The site on 6-carboxy-5,6,7,8-tetrahydropterin synthase from Planctomycetota posed a problem of mixed chemistry. Its helices and loops put leucine, tryptophan and several small residues close to charged side chains, so a binder had to cover nonpolar surface while accommodating polar groups that could otherwise pair with water.

The target sequence was: MYRVRIEDGFCATHQVRLADGSVEALHGHDWGVAVECAATELDACGMVADFQELQRVLRGLLAELEHRCLNDLACFAGRFPTAEVVAEWILSGVRSAGVRSAVRVEVTEAPGCRASYECPLGGA

The binder was a nanobody (VHH) that started as: ELQLVESGGGLVQAGGSLTVSCAASGRTISGYPAAWSRQAPGKERELVAGIHSNGGTYYADTVKGRFTISRDNAKNTLYLQMNSLKPEDTAMYYCAADVREDDDSREIETYWGQGTQVTVSG

The two are predicted to dock like this:
């Protein structure tokens, strides 16, 4: 199994509901984002994914989130934009852009605090 | 100024189908994120389906496999095809788009329509 990974990030604020049922105060993060692509076979150029294309796709998705309060965005209406929800949304966007080898997104909300979403290779 | 106007709502029997439309005017919504949300009486508004700026689609778990979001860029219109409708799909359906003011500002504004009522009986 061959794998490639790129990293980027964005700055945004959010509020989420805590385990005790309370809603935390609005606060911001410098969010870290990693996208992993995987393949059992390389393409004709010997790649799993083109890094430049993957970087452009990811940057375009993160620009939708940059400098916003995530709770205000239509894409998160009706759900709290937790790190898990953000990771899911990013992977969906990357795969929908035609990067079908994308299998995992990891979001870092703070140092040591990471959430991820995965889609199996060959899955929808 | 971007304006969003929903239409196509109405009364339909459980198990039936309905298409709602969102006509955009004043600005193109092509290449921008857009979504359908819904709000039933006494409930919070919830995401139903969305379309990324790159054209990719995503759905709430409650509607996956039954609803399809699409966009016709030539008509500047967002659609929601709803199949296998259930009484719990009864709600006011709103479209929204996150549109940049201009390329240099990078500022995104969220625009909402007034909604169209969908009522599923039975």
């Amino acid at each position: 199994m061959y794998r490639v990974r790129i990293e980027d990030g964005f700055c945004a604020t959010h509020q989420v509901r805590l385990a005790d049922g309370s809603v935390e105060a609005l606060h911001g993060h410098d969010w870290g984002v990693a996208v992993e692509c995987a393949a059992t076979e390389l393409d004709a150029c010997g790649m799993v994914a083109d890094f430049q294309e993957l970087q452009r796709v990811l940057r375009g998705l993160l620009a939708e989130l940059e400098h916003r309060c995530l709770n205000d965005l239509a894409c998160f209406a009706g759900r709290f934009p937790t790190a898990e929800v953000v990771a899911e949304w990013i992977l969906s966007g990357v795969r929908s852009a035609g990067v079908r080898s994308a299998v995992r997104v990891e979001v870092t909300e703070a140092p040591g605090c990471r959430a991820s979403y995965e889609c199996p290779l060959g899955g929808a | 100024e971007l304006q969003l106007v929903e239409s196509g709502g109405g009364l339909v029997q459980a198990g039936g189908s309905l298409t709602v439309s969102c006509a955009a005017s004043g600005r193109t919504i092509s290449g921008y994120p857009a979504a359908w949300s819904r709000q039933a009486p006494g409930k919070e508004r919830e995401l139903v389906a969305g379309i990324h700026s790159n054209g990719g689609t995503y759905y709430a778990d409650t509607v996956k496999g039954r609803f399809t979001i699409s966009r016709d860029n030539a008509k500047n219109t967002l659609y929601l095809q709803m199949n296998s409708l259930k009484p719990e799909d009864t709600a006011m359906y709103y479209c929204a788009a996150d549109v940049r003011e201009d390329d240099d500002s990078r500022e995104i504004e969220t625009y909402w329509g007034q909604g169209t009522q969908v009522t599923v009986s039975g």

Nothing was tested at the bench; all structures and effects on binding were model predictions. Residues are numbered sequentially along each chain, without an antibody numbering scheme. Each variant was made from, and compared with, the best design up to that point, called the parent.

In the starting model, the binder's CDR2 lay against the helices. Its H52 packed against target L61, W89 and G93, its S53 hydrogen-bonded to target E64, and its Y58 rested on target C75 and W89. In CDR1, P33 met target E64 and A35 met target A74. In CDR3, D98 lay against target L73, while I108 touched target R68 and bonded to it through the backbone. The binder's framework residues L47 and W112 both engaged target A77.

The CDR2 edit H52W underperformed the starting design in silico. The histidine had fitted against target L61, W89 and G93, whereas the tryptophan variant could not be placed reliably on the target. The fused rings may have been too bulky for that space, though there were no dependable new contacts to confirm it.

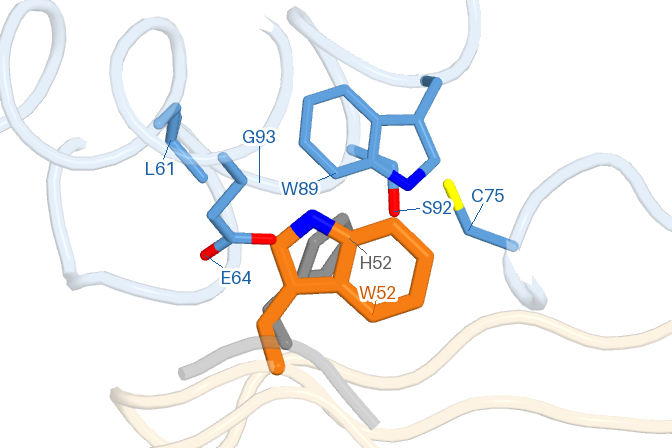
H52W laid onto the parent's pose near target L61, W89 and G93, with the old side chain in gray, the new one in orange and target residues in blue. Only one of the repeated predictions is pictured each time, with dashes for its possible hydrogen bonds; the discussion ignores those that don't recur across predictions.

With Y58R, also in CDR2, predicted affinity fell. The tyrosine ring had covered target C75 and W89, and with arginine the model settled on no clear binding arrangement. A flexible, charged side chain was probably a poor substitute for a flat ring on this largely nonpolar patch.

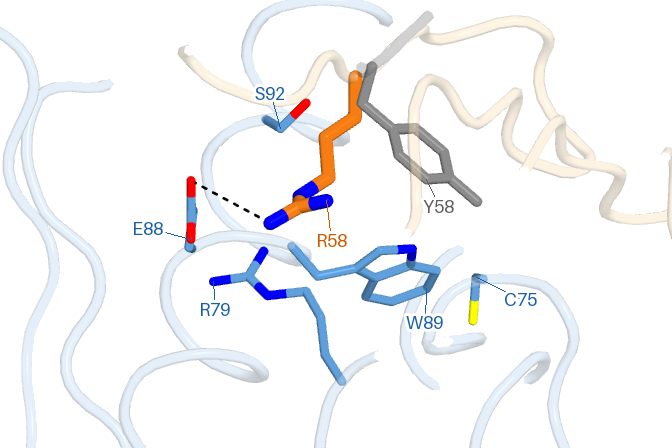
Y58R beside target C75, R79, E88 and W89.

A35I, in CDR1, was predicted to be harmful. The alanine's methyl group had sat against target A74, and the larger residue left the geometry of the complex uncertain. A branched side chain plausibly needed more room than this close approach to the target loop allowed.

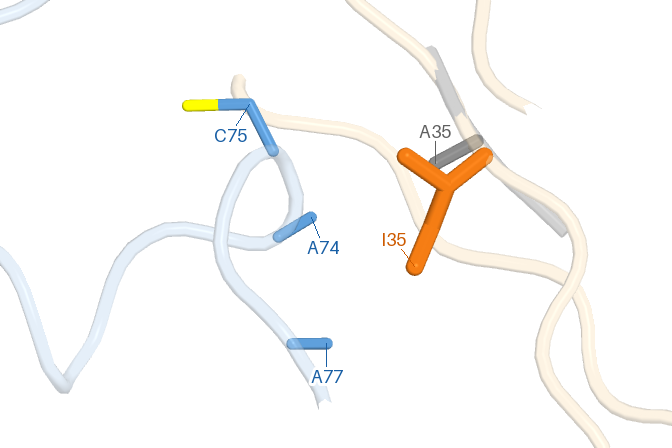
A35I facing target A74, C75 and A77.

The CDR3 variant D98I was predicted to bind more weakly. Aspartate had lain against target L73, a seemingly natural partner for isoleucine, yet no trustworthy pose emerged after the exchange. The position may have needed polarity or negative charge, given the nearby target R68.

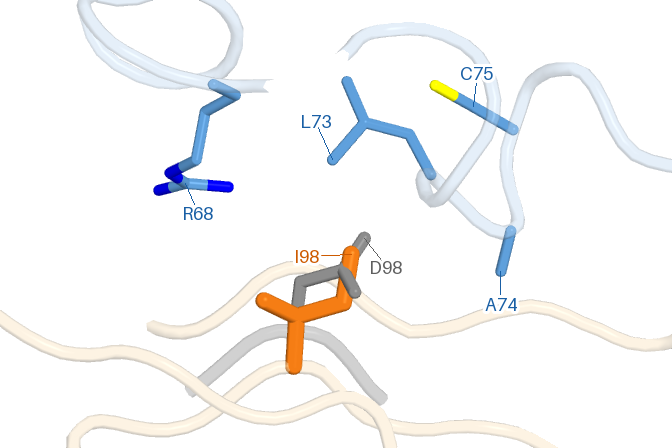
D98I with target R68, L73 and A74.

H52Y outperformed the starting design in silico by a wide margin. Tyrosine kept the histidine's packing against target L61, W89 and G93 and extended it to target S92. It also formed hydrogen bonds to that serine and to the backbone of target W89 and G93. A single ring tipped with a hydroxyl appeared to suit both sides of the helix's chemistry, covering nonpolar atoms while reaching polar ones.

The framework contacts shifted too. Binder R45 gained a backbone-to-backbone hydrogen bond with target G78, binder L47 settled against target C75, and binder W112 met target A74, which binder A35 no longer packed against. Some of the benefit may have come from this wider reseating. The H52Y variant became the parent.

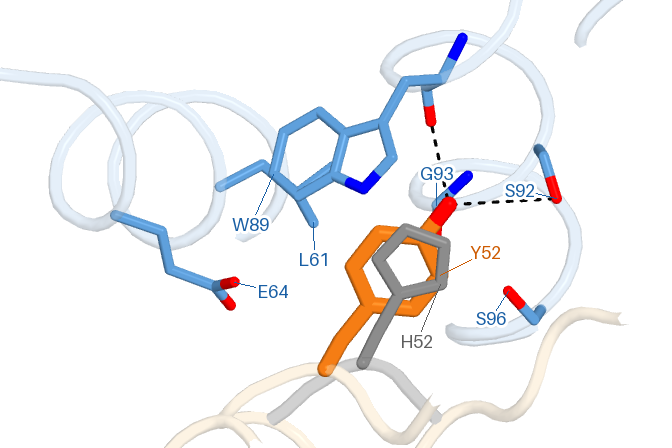
H52Y among target L61, W89, S92 and G93.

Predicted binding was greatly reduced by G56Q in CDR2. Glycine had only grazed target S96, but the glutamine variant had no well-defined position on the target. Glycine can adopt backbone angles that other residues disfavor and takes up very little space, and either property could have mattered here despite the scant contact.

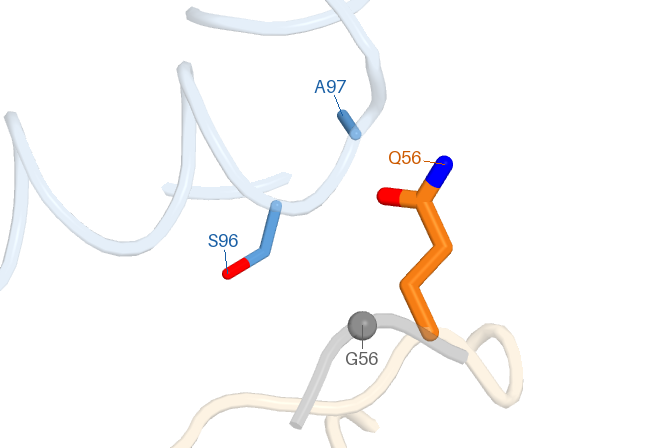
G56Q near target S96 and A97.

Predicted affinity rose with N54H, in the same loop. Asparagine had been only loosely in touch with target L61, E64, G93 and A97. Histidine hydrogen-bonded to the backbone of target G93 and lay against target S96 and A97. Its ring probably offered a better packing surface for these small residues while retaining a polar group. The edit was carried forward, making H52Y/N54H the parent.

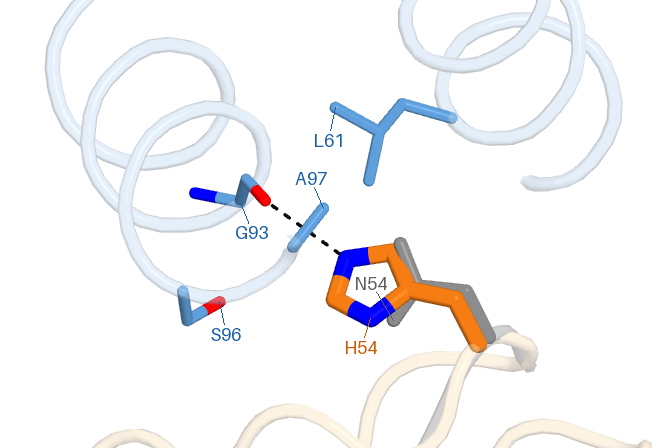
N54H beside target L61, G93, S96 and A97.

A96G, at the base of CDR3, underperformed that parent in silico. Both alanine and glycine made only marginal contact with target A74, and the differences appeared elsewhere. Binder A35 and D98 gained packing against target A74 and L73, respectively, and binder Y58 bonded to the backbone of target C75. In exchange, binder R45 lost its bond to target G78, binder L47 its packing with target C75, and binder Y52 its bond to target S92. The methyl group may have supported the shape of the binding face from behind.

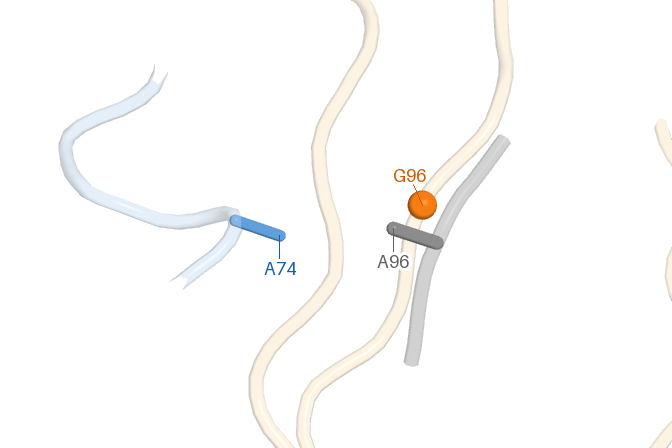
Binder edit A96G opposite target A74.

The Y58N variant was predicted to bind far more weakly. Where tyrosine had packed against target C75 and W89, the shorter asparagine merely brushed target W89 and S92. The hydrogen bond from binder Y52 to target S92 also disappeared, as did a salt bridge that the parent made between binder D98 and target R68. Together with the arginine result, this suggested that position 58 needed an aromatic surface.

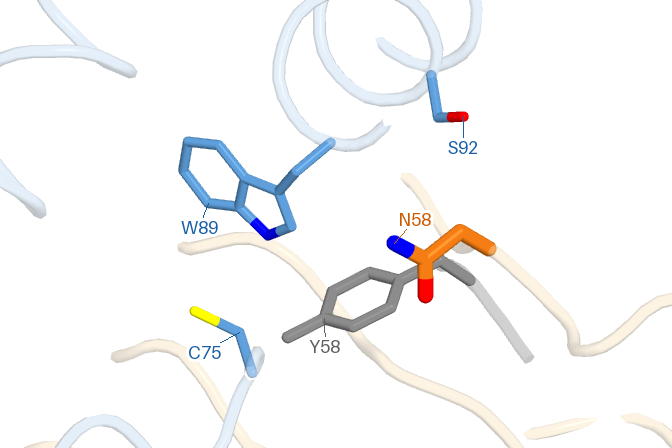
Y58N with target C75, W89 and S92.

I108A, in CDR3, was predicted to be helpful. In the parent, isoleucine packed against target R68 but lacked the backbone hydrogen bond seen in the starting design. Alanine gave up the packing and recovered that bond. The smaller side chain may have made it easier for the main chain to approach the arginine, a good hydrogen-bond donor. H52Y/N54H/I108A became the parent.

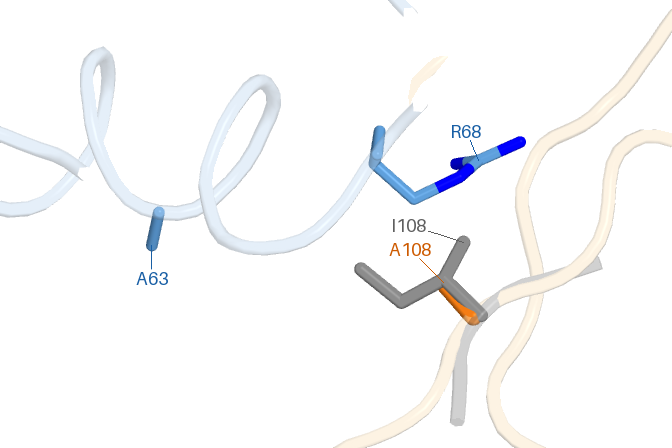
I108A near target A63 and R68.

D98Y reduced predicted binding. In this parent the aspartate made only glancing contact with target R68 and L73. Tyrosine instead packed against target A74, A77 and G78, and the binder adopted a different pose, so the new contacts were not simple additions to the old interface. As with isoleucine, a larger, uncharged side chain seemed to fit the existing arrangement poorly.

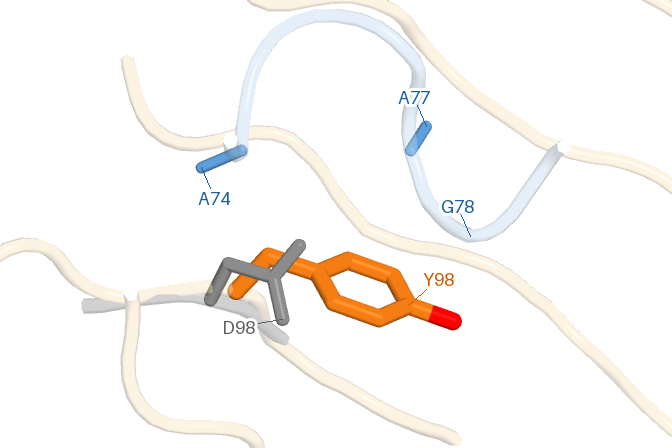
D98Y near target A74, A77 and G78, with the parent binder laid onto the variant's pose.

When the edit Y52H restored the original residue, predicted affinity fell. Histidine still packed against target L61, W89 and G93, and it added packing and a hydrogen bond with target E64. It lacked the tyrosine's bonds to target S92 and the helix backbone, however, and binder Y58 lost its packing with target W89. New contacts from binder H54 to target L61 and from binder A108 to target R68 did not compensate, which supported a role for the tyrosine's reach and hydroxyl.

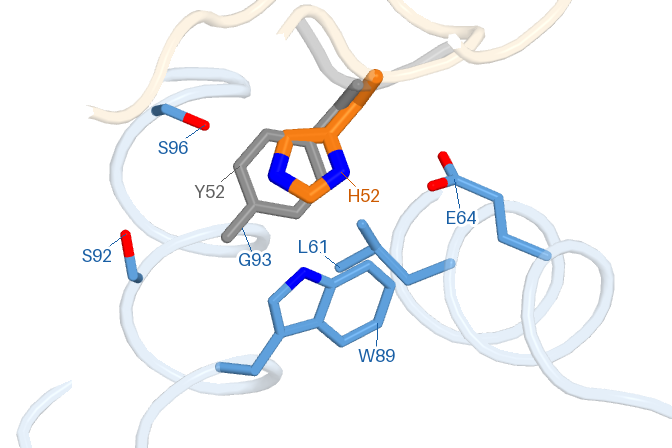
Y52H among target L61, E64, W89, S92 and G93.

Y52V was predicted to be very harmful. Valine had neither the ring that had covered target L61 and W89 nor a hydroxyl to bond with the helix, and the model could not dock the variant with any certainty. Nonpolar character alone was apparently insufficient at this position.

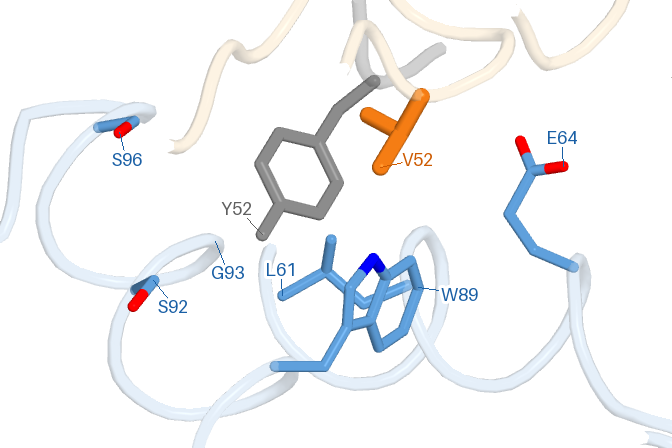
Y52V with target L61, W89, S92 and G93.

Predicted binding was essentially unchanged by Y58F. Phenylalanine lay against target C75 and W89 as tyrosine had, and binder H54 picked up a contact with target L61. The ring therefore seemed to do the work at position 58, with the hydroxyl dispensable. The edit was not carried forward, and the parent kept its tyrosine.

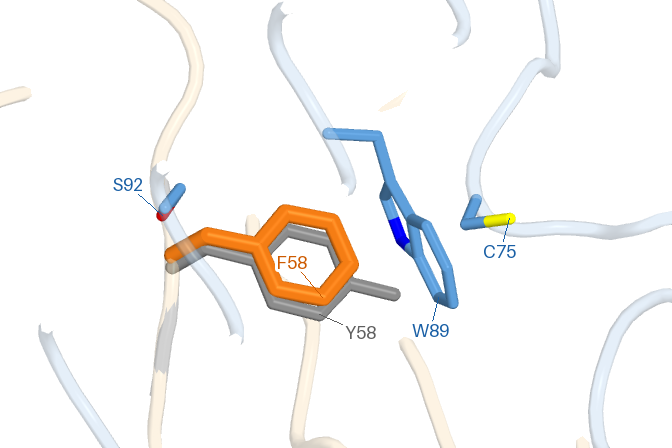
Y58F beside target C75, W89 and S92.

The reversion H54N underperformed in silico. The histidine's bond to the backbone of target G93 and its packing with target S96 and A97 gave way to faint contacts with target L61, G93 and A97. A hydrogen bond appeared between binder R106 and target H67 but did not make up the difference. The predicted preference for histidine thus held with either isoleucine or alanine at binder position 108.

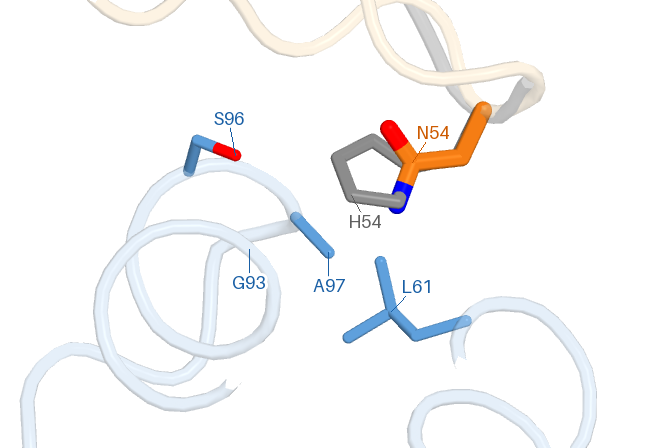
H54N near target L61, G93, S96 and A97.

With Y52I, predicted affinity fell sharply. The tyrosine had packed and hydrogen-bonded along target W89, S92 and G93, while isoleucine yielded no credible model of the complex. Being larger than valine did not rescue it, probably because a branched aliphatic group could reproduce neither the flat face nor the polar tip of tyrosine.

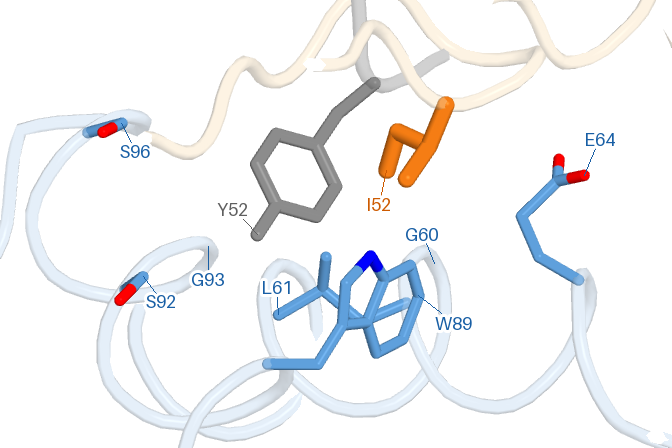
Y52I among target L61, E64, W89, S92 and G93.

G56F was predicted to bind much more weakly than the parent. Glycine's light touch on target S96 was not replaced by any dependable contact, since the binder's placement became unresolved. Polar glutamine and aromatic phenylalanine had both fared badly, pointing to a limit of space or backbone shape more than of polarity. Smaller replacements were not tried.

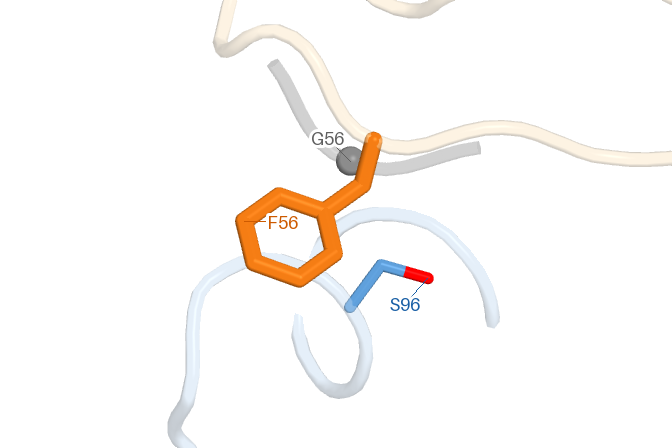
G56F next to target S96.

The best design overall was H52Y/N54H/I108A, which far outperformed the starting nanobody in silico and had a confidently modelled interface. Its sequence was: ELQLVESGGGLVQAGGSLTVSCAASGRTISGYPAAWSRQAPGKERELVAGIYSHGGTYYADTVKGRFTISRDNAKNTLYLQMNSLKPEDTAMYYCAADVREDDDSREAETYWGQGTQVTVSG

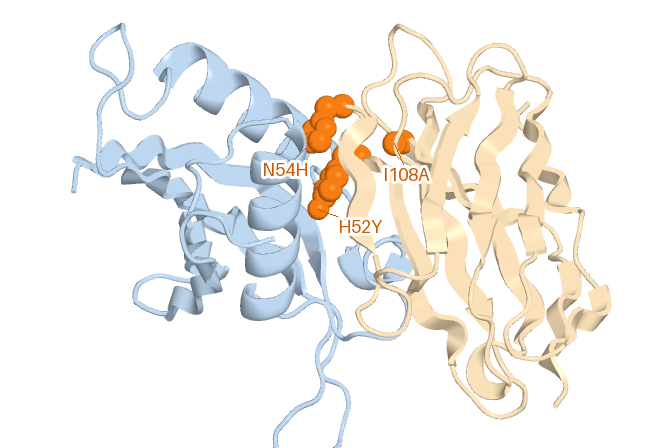
The whole final complex, with the target in pale blue, the binder in pale orange and the side chains of binder Y52, H54 and A108 as orange spheres.

The predictions favored a binder that presented rings from CDR2 to the target's helices and adjoining loop. Binder position 52 did best with tyrosine, which combined packing around target L61 and W89 with hydrogen bonds to target S92 and the helix backbone. Position 54 preferred histidine to asparagine against target G93, S96 and A97, and position 58 accepted either tyrosine or phenylalanine over target C75 and W89. In CDR3, alanine was favored over isoleucine at 108, where the backbone joined binder T110 in bonding to target R68. Binder P33 and S53 met target E64, and framework R45, L47 and W112 held the target loop from A74 to G78, although no edit tested these supporting residues.

The predictions disfavored tryptophan or branched aliphatic residues at binder position 52, loss of the ring at 58, and bulky replacements for binder A35, G56 or D98. They also favored keeping binder A96 over trimming it to glycine. Among the variants tried, a larger side chain was predicted to help only where it both packed against the target and supplied a hydrogen bond.